An isoleucine on a helix of the target, a DUF3509 domain-containing protein from Pseudomonadaceae, lies where the heavy and light chains of the starting antibody Fv meet. A glutamate follows it, and a neighboring strand presents a lysine and an arginine.

Target sequence: MENPFKRISDVFQPDYNVNFCIEKPDGTILLTLTDAAGVAVKRFISASQWRDQQQLEQLITSLHYCLAIERGRELPRDSIAV

Starting Fv: VH: QVQLQESGPGLVKPSETLSLTCTVSGFSISSRSSHWVRQAPGKGLEWLGVISGSGSTYYNTPFTSRLTISVDTSKNQFSLKLSSVTAADTAVYYCARIRVIVFDHWGQGTLVTVSS VL: EIVLTQSPDFQSVTPKEKVTITCRASQSVGVELHWYQQKPDQSPKLLIKHADELESGIPSRFSGSGSGTDFTLTINSLEAEDAATYYCQQSYGGPFTFGQGTKLEIK

Backbone model:
């Protein structure tokens, strides 16, 4: 499995500041995506979402949808399913 | 001050097209996505769809064949057209703005009645 | 589509009491769950965002909690002006959906 932090950063860093914060001993991570207009998304990500490739890709799809809604960016064609 | 205001006919005949405009002030609609939500009398809220600042749209599944949302950035307005209406489309229609994935500002709403 | 189910549908409450409203999602939405208040003949008003963040200008008697599928809106000391219908809304998946609403009335 590719490094999940690198995977998320590679997808979003062209347009956003990507911040990861370890919030809980159980492996829960707070992801914050920020641009010039401020915070676009805040998302708590469970350890199972980081460790499981399918759940990680579902999370990325959800993030694309939320950013399209929040910032008026086009959806990637393969992100519609969430 | 951010403001959204719905306008359009309050009465539409069955099988015709419902058409509404939302006029926005206090921010540019090109910088945020713009939404339509409706509420049938005595019922809950139903999300209809969104238009991005770039003009990309996403519609709730029941409406994909009947709904058109459009934007006129020069007038800071966006619009709703819902074709082939029936009595089930009678509702208060709200335009709304999203910020950090929440609807932080809503128009006052406009009742549209579908009746002969 | 993610279905949000609120409980109860209706509650008659006494001022100064604690009121609890729940919202259950058909699948995990993380903390992407928001609460709105709607008074009669008014548009919805944002109360709580991201499960537990109080919106600016909202009285501190309102609070939210939960993550995943189970969420709670709490009014710690009900005031007469809090009589309204309350909706949860999720922003995890498309389409965005709302709960069916919980109507609070004052005894």
């Amino acid at each position: 499995m590719e490094n999940p932090f690198k995977r998320i950063s590679d997808v979003f860093q062209p347009d956003y500041n990507v911040n990861f914060c370890i919030e809980k001993p159980d492996g829960t991570i707070l992801l914050t995506l920020t641009d010039a207009a401020g915070v676009a998304v805040k998302r708590f990500i469970s350890a199972s979402q980081w460790r499981d490739q399918q759940q990680l890709e579902q999370l990325i799809t959800s993030l694309h949808y939320c950013l399209a809604i929040e910032r008026g960016r086009e959806l990637p064609r393969d992100s519609i399913a969430v | 001050q951010v403001q959204l205001q719905e306008s359009g006919p309050g009465l539409v005949k069955p099988s015709e097209t419902l058409s509404l405009t939302c006029t926005v002030s206090g921010f540019s609609i090109s910088s945020r996505s713009s939404h339509w939500v409706r509420q049938a009398p005595g019922k809950g809220l139903e999300w209809l769809g969104v238009i991005s600042g770039s003009g990309s749209t996403y519609y709730n599944t029941p409406f994909t064949s009947r709904l058109t949302i459009s934007v006129d950035t020069s007038k800071n307005q966006f619009s709703l057209k819902l074709s082939s209406v029936t009595a089930a489309d009678t509702a208060v229609y709200y335009c709304a703005r999203i910020r950090v994935i929440v609807f932080d500002h809503w128009g006052q709403g406009t009742l549209v009645t579908v009746s002969s | 589509e993610i279905v949000l189910t609120q409980s109860p549908d209706f509650q008659s409450v006494t001022p100064k009491e604690k009121v609890t409203i729940t919202c259950r999602a058909s699948q995990s939405v993380g903390v992407e769950l928001h609460w709105y208040q709607q008074k009669p003949d008014q548009s919805p008003k944002l109360l709580i965002k991201h499960a537990d963040e109080l919106e600016s200008g909202i009285p501190s008697r309102f609070s939210g909690s939960g993550s995943g599928t189970d969420f709670t809106l709490t009014i710690n000391s009900l005031e007469a002006e809090d009589a309204a219908t309350y909706y949860c809304q999720q922003s995890y998946g498309g389409p965005f959906t709302f709960g069916q609403g919980t109507k609070l009335e004052i005894k």

All structures and effects on binding are computational judgments of a predicted interface, not measurements. Numbering is sequential along each chain. Antibody residues are marked heavy or light, and unmarked residues are the target's. Each candidate is compared with its parent, the best design so far.

## Candidate 1

Heavy V50F with heavy S56R leaves predicted binding about the same. In CDR-H2, the phenylalanine reaches A68 and I69, where valine has no steady contact, and the arginine adds a salt bridge to E74, which serine only rests against. The added contacts bring no evident net benefit, and neither mutation is kept.

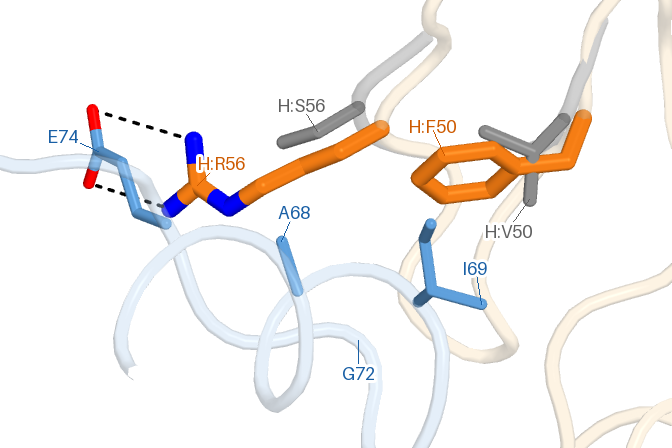
Heavy V50F and heavy S56R near A68, I69, G72 and E74, with old side chains gray, new ones orange and target residues blue. Only one of the repeated predictions is pictured each time, with dashes for its possible hydrogen bonds; a bond that most other predictions lack is treated as absent in the text.

## Candidate 2

Light V31E performs on a par with the parent in silico and is not retained. Either side chain at this CDR-L1 position lies against F44, perhaps because the methylene groups of glutamate can stand in for valine.

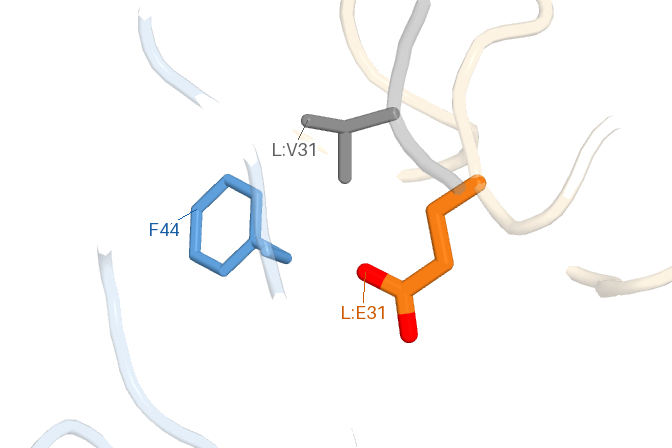
Light V31E beside target F44.

## Candidate 3

Heavy I101E with light E32W is predicted to weaken binding. In the parent, the CDR-H3 isoleucine contacts C66 and E70, and the CDR-L1 glutamate pairs with R43. The mutant cannot be placed reliably. Losing that salt bridge and bringing an acid near E70 are both plausible costs.

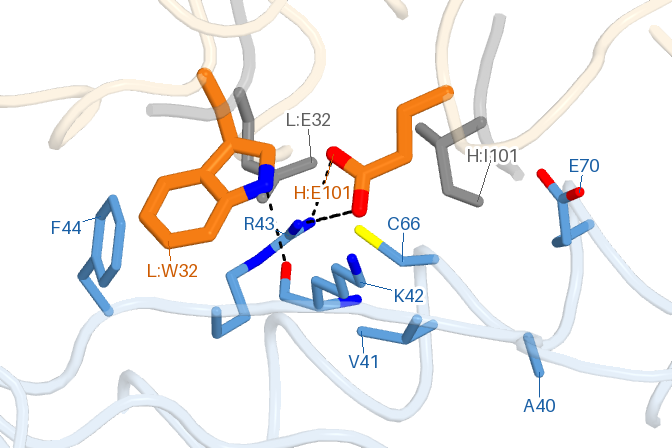
Heavy I101E and light E32W with the A40–F44 strand, C66 and E70.

## Candidate 4

With heavy S56N and heavy I101Q, the Fv is predicted to bind better and becomes the parent. The glutamine preserves isoleucine's C66 contact and backbone hydrogen bond to E70, while adding a V41 contact and hydrogen bonds to E70 and the A40 backbone. The asparagine only grazes G72 and E74. A neutral amide may suit the polar groups between strand and helix, but the pose also shifts and neither mutation is isolated.

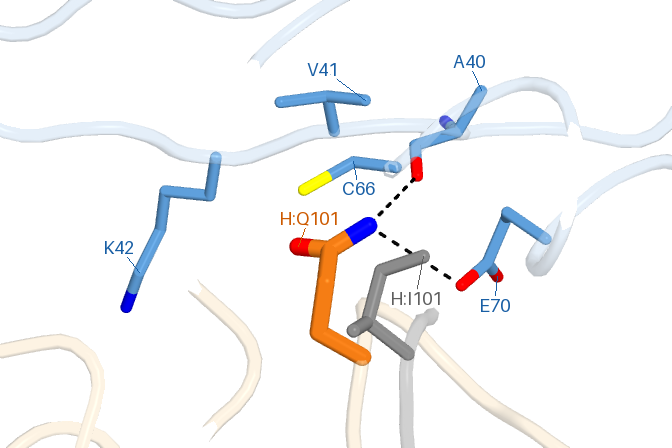
Heavy I101Q among A40, V41, K42, C66 and E70.

## Candidate 5

Light V31I plus light F96L outperforms the parent in silico, and both carry forward. Isoleucine maintains the F44 contact. In CDR-L3, leucine keeps I69 but gives up phenylalanine's contacts with Y65 and C66. Heavy Q101 trades its new hydrogen bonds for one to the K42 backbone, and the backbone bond of light Y92 moves from S62 to R43. The smaller leucine may let the loops settle toward the strand.

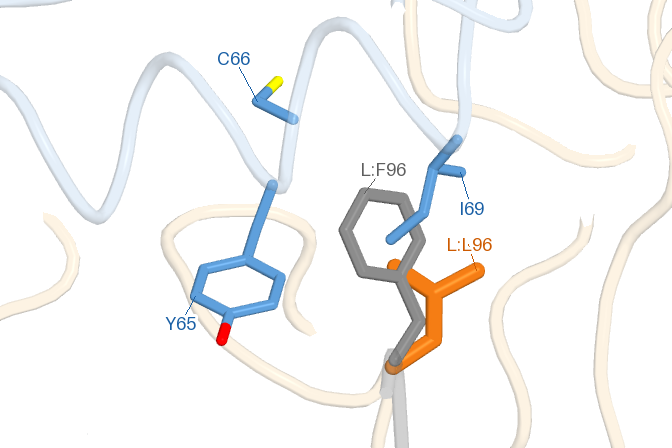
Light F96L beside Y65, C66 and I69.

## Candidate 6

Restoring two starting residues through heavy Q101I and light L96F is predicted to weaken binding greatly. Isoleucine has no amide to bond with the K42 backbone and also loses V41, while phenylalanine still meets I69. The salt bridge from light E53 to K42 disappears, as do the bonds from light Y92 to R43 and Q49, suggesting a looser hold along the strand.

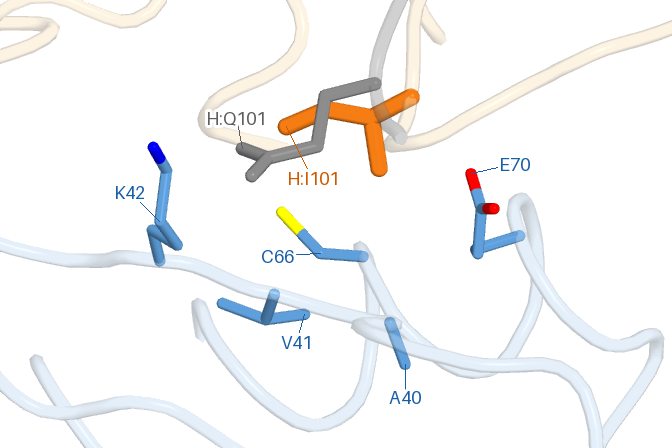
Heavy Q101I among A40, V41, K42, C66 and E70.

## Candidate 7

Heavy V100R combined with light E53W underperforms severely in silico. The parent's valine sits against V39, and its CDR-L2 glutamate pairs with K42. No dependable arrangement emerges for the mutant, so crowding by arginine and loss of the charge pair remain inferences.

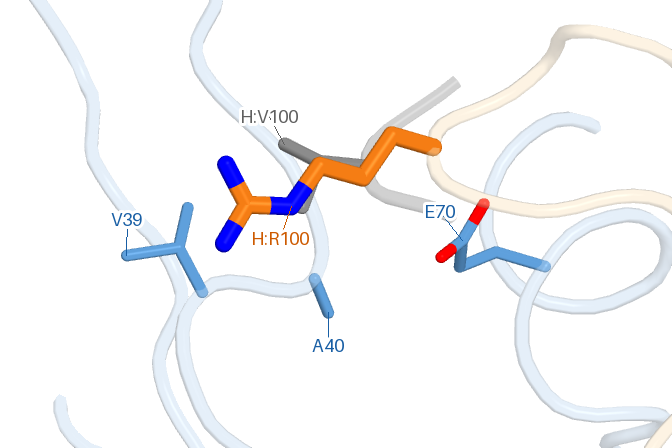
Heavy V100R near V39, A40 and E70.

## Candidate 8

Heavy S33L and heavy N56D together are predicted to bind far worse. The CDR-H1 serine and CDR-H2 asparagine hydrogen-bond to the backbone at I69 and G72, respectively. The mutant's placement is uncertain, but neither leucine nor charged aspartate can donate a side-chain hydrogen bond, which may explain the loss.

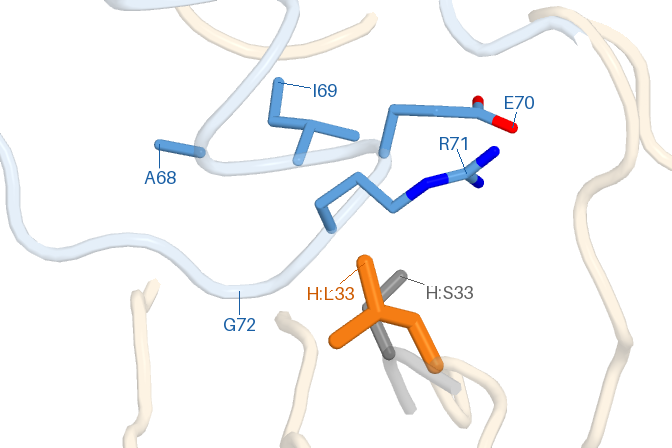
Heavy S33L beside the target segment from A68 to G72.

## Candidate 9

Predicted binding weakens sharply with heavy V100G and heavy Q101R. Both positions retain their backbone bonds to E70, but glycine loses V39, and arginine lies against C66 and I69 without reaching V41 or K42. Light-chain packing against R43 and F44 also lapses. Holding the helix apparently does not make up for releasing the strand.

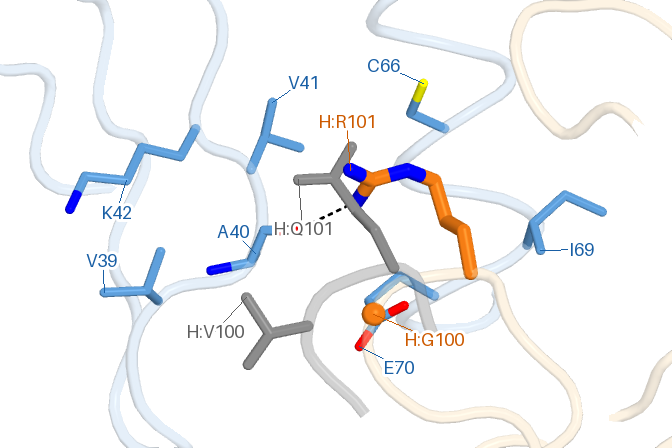
Heavy V100G and heavy Q101R with the V39–K42 strand, C66, I69 and E70.

## Candidate 10

Heavy Y58R with light Y92R underperforms by a wide margin in silico. The heavy-chain arginine exchanges aromatic packing against Y65 and I69 for a contact with L75. The light-chain arginine forms hydrogen bonds readily but brings a positive charge close to R43. Lost ring packing, repulsion or both could be responsible.

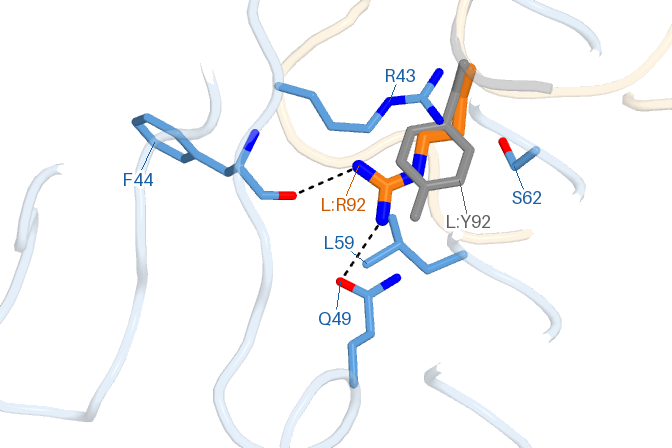
Light Y92R among R43, F44, Q49, L59 and S62.

## Candidate 11

Heavy Y58F alone is predicted to strengthen binding and joins the parent. The CDR-H2 ring still contacts Y65 and I69, and heavy N56 now rests against G72. Since only a hydroxyl is removed, this face of the helix appears to prefer a less polar ring.

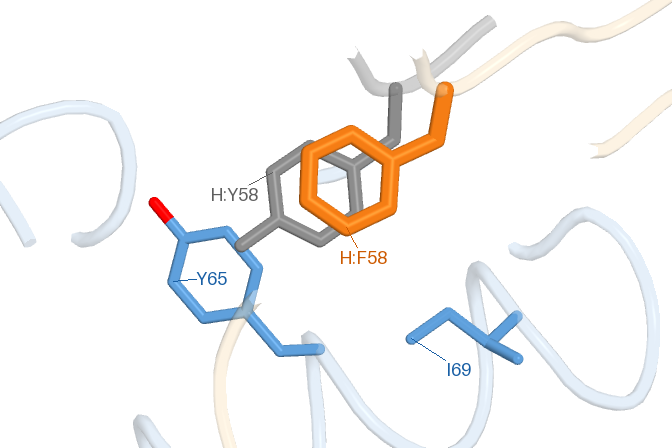
Heavy Y58F beside Y65 and I69.

## Candidate 12

An Fv carrying heavy S33N and light Y92N is predicted to bind much worse. The parent's serine bonds to the I69 and E70 backbone, while its tyrosine spans R43, S62 and Q49. Asparagine may be too large for the first role and too short for the second, although the modelled complex is too uncertain to confirm this.

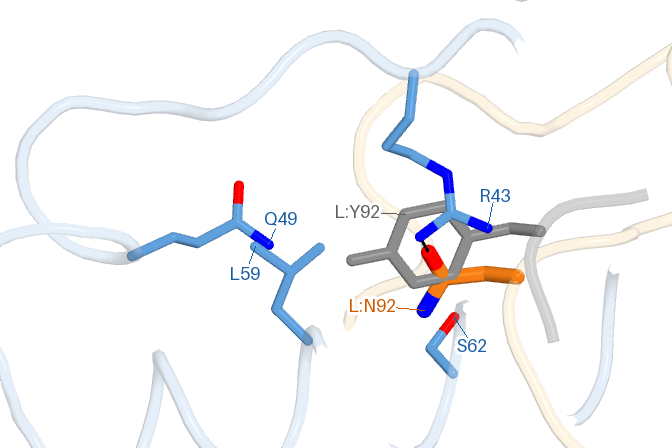
Light Y92N among R43, Q49, L59 and S62.

## Candidate 13

Heavy I98F with light G93N outperforms the parent in silico, and both are adopted. The CDR-H3 phenylalanine covers I69 as well as E70, whereas isoleucine meets only E70. The CDR-L3 asparagine settles against S62, which glycine scarcely reaches. Heavy R32 gains a hydrogen bond to the A37 backbone, though heavy S33 loses its bond to E70. Fuller packing along the helix, from either mutation or both, probably underlies the gain.

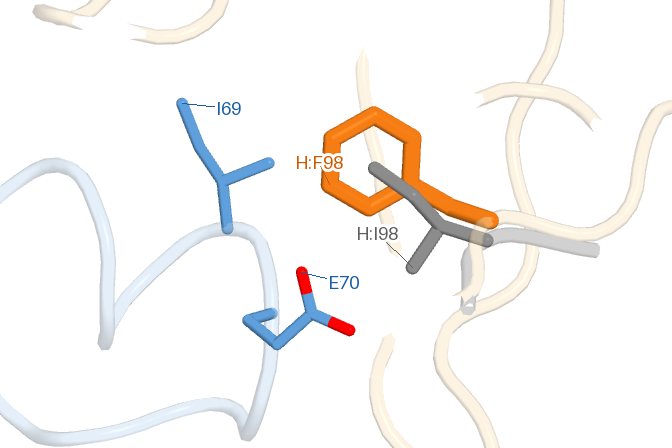
Heavy I98F beside I69 and E70.

## Candidate 14

Light L96W is predicted to weaken binding substantially. Tryptophan adds C66 to leucine's I69 contact, but heavy W47 loses I69, heavy R32 loses A37 and heavy N56 no longer packs against G72. Despite new contacts elsewhere in CDR-H2, the bulky indole seems to disturb the heavy chain's fit.

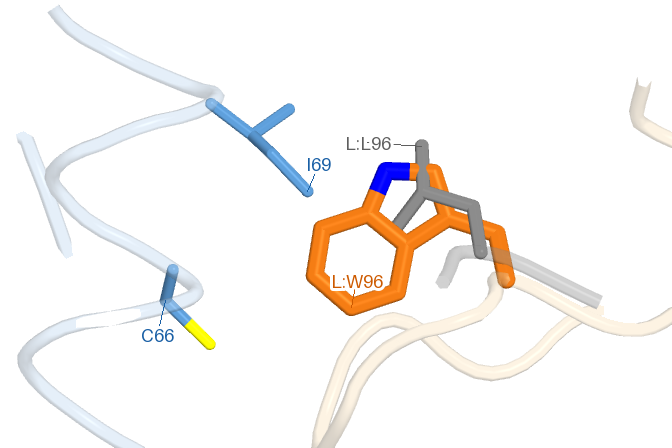
Light L96W beside C66 and I69.

## Candidate 15

Light H50D underperforms the parent in silico. The CDR-L2 histidine lies against K42, whereas aspartate finds no lasting partner despite its complementary charge. Heavy V100 and heavy Q101 also lose their packing with V39 and V41. Reach and shape seem to matter more here than charge.

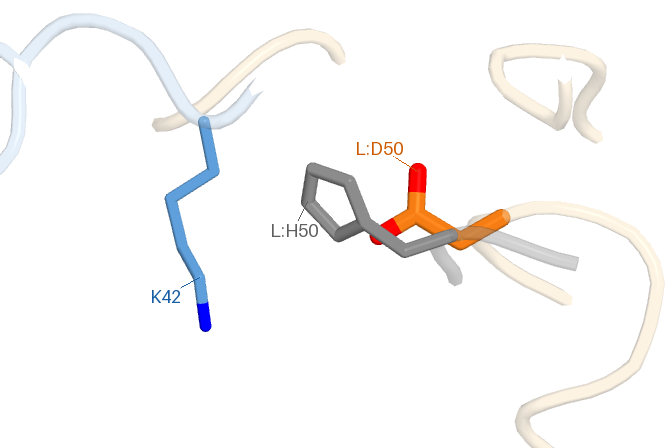
Light H50D beside target K42.

## Candidate 16

On its own, heavy Q101R is predicted to bind far worse. Arginine forms a salt bridge with E70 and bonds to the C66 backbone, but abandons glutamine's contacts with V41 and K42. Light E32 also loses its packing against R43. As in candidate 9, the strand contacts appear more valuable than their replacements.

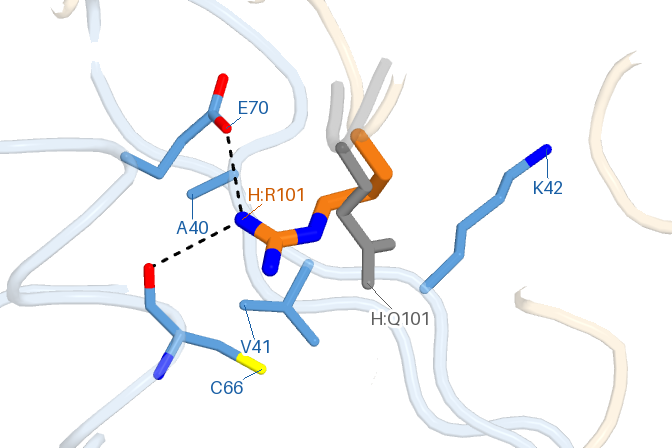
Heavy Q101R among A40, V41, K42, C66 and E70.

## Best design and target preferences

Candidate 13 is the best overall and is predicted to bind far better than the starting Fv. It carries heavy S56N, Y58F, I98F and I101Q, together with light V31I, G93N and F96L.

Final Fv: VH: QVQLQESGPGLVKPSETLSLTCTVSGFSISSRSSHWVRQAPGKGLEWLGVISGSGNTFYNTPFTSRLTISVDTSKNQFSLKLSSVTAADTAVYYCARFRVQVFDHWGQGTLVTVSS VL: EIVLTQSPDFQSVTPKEKVTITCRASQSVGIELHWYQQKPDQSPKLLIKHADELESGIPSRFSGSGSGTDFTLTINSLEAEDAATYYCQQSYNGPLTFGQGTKLEIK

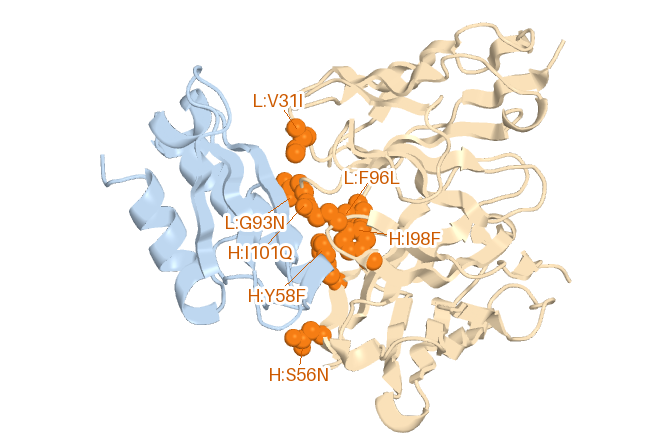
The final complex, with the target pale blue, the antibody pale orange and side chains that differ from the start as orange spheres.

The predictions favor a binder that holds helix and strand together. Around I69, they favor a nonpolar enclosure of heavy W47, V50, F58 and F98, completed by a moderately sized leucine at light 96. Small hydrogen-bond donors at heavy 33 and 56 meet the nearby target backbone. A neutral glutamine at heavy 101 links the two surfaces, bonding to E70 through its backbone and to the K42 backbone through its side chain.

Along the strand, the favored design sets aliphatic heavy V100 and light I31 against V39 and F44, acidic light E53 and E32 against K42 and R43, and the rings of light H50 and Y92 beside those same basic residues. Several of these preferences rest only on paired mutations. The clearest changes to avoid, each modelled alone, are arginine at heavy 101, tryptophan at light 96 and aspartate at light 50.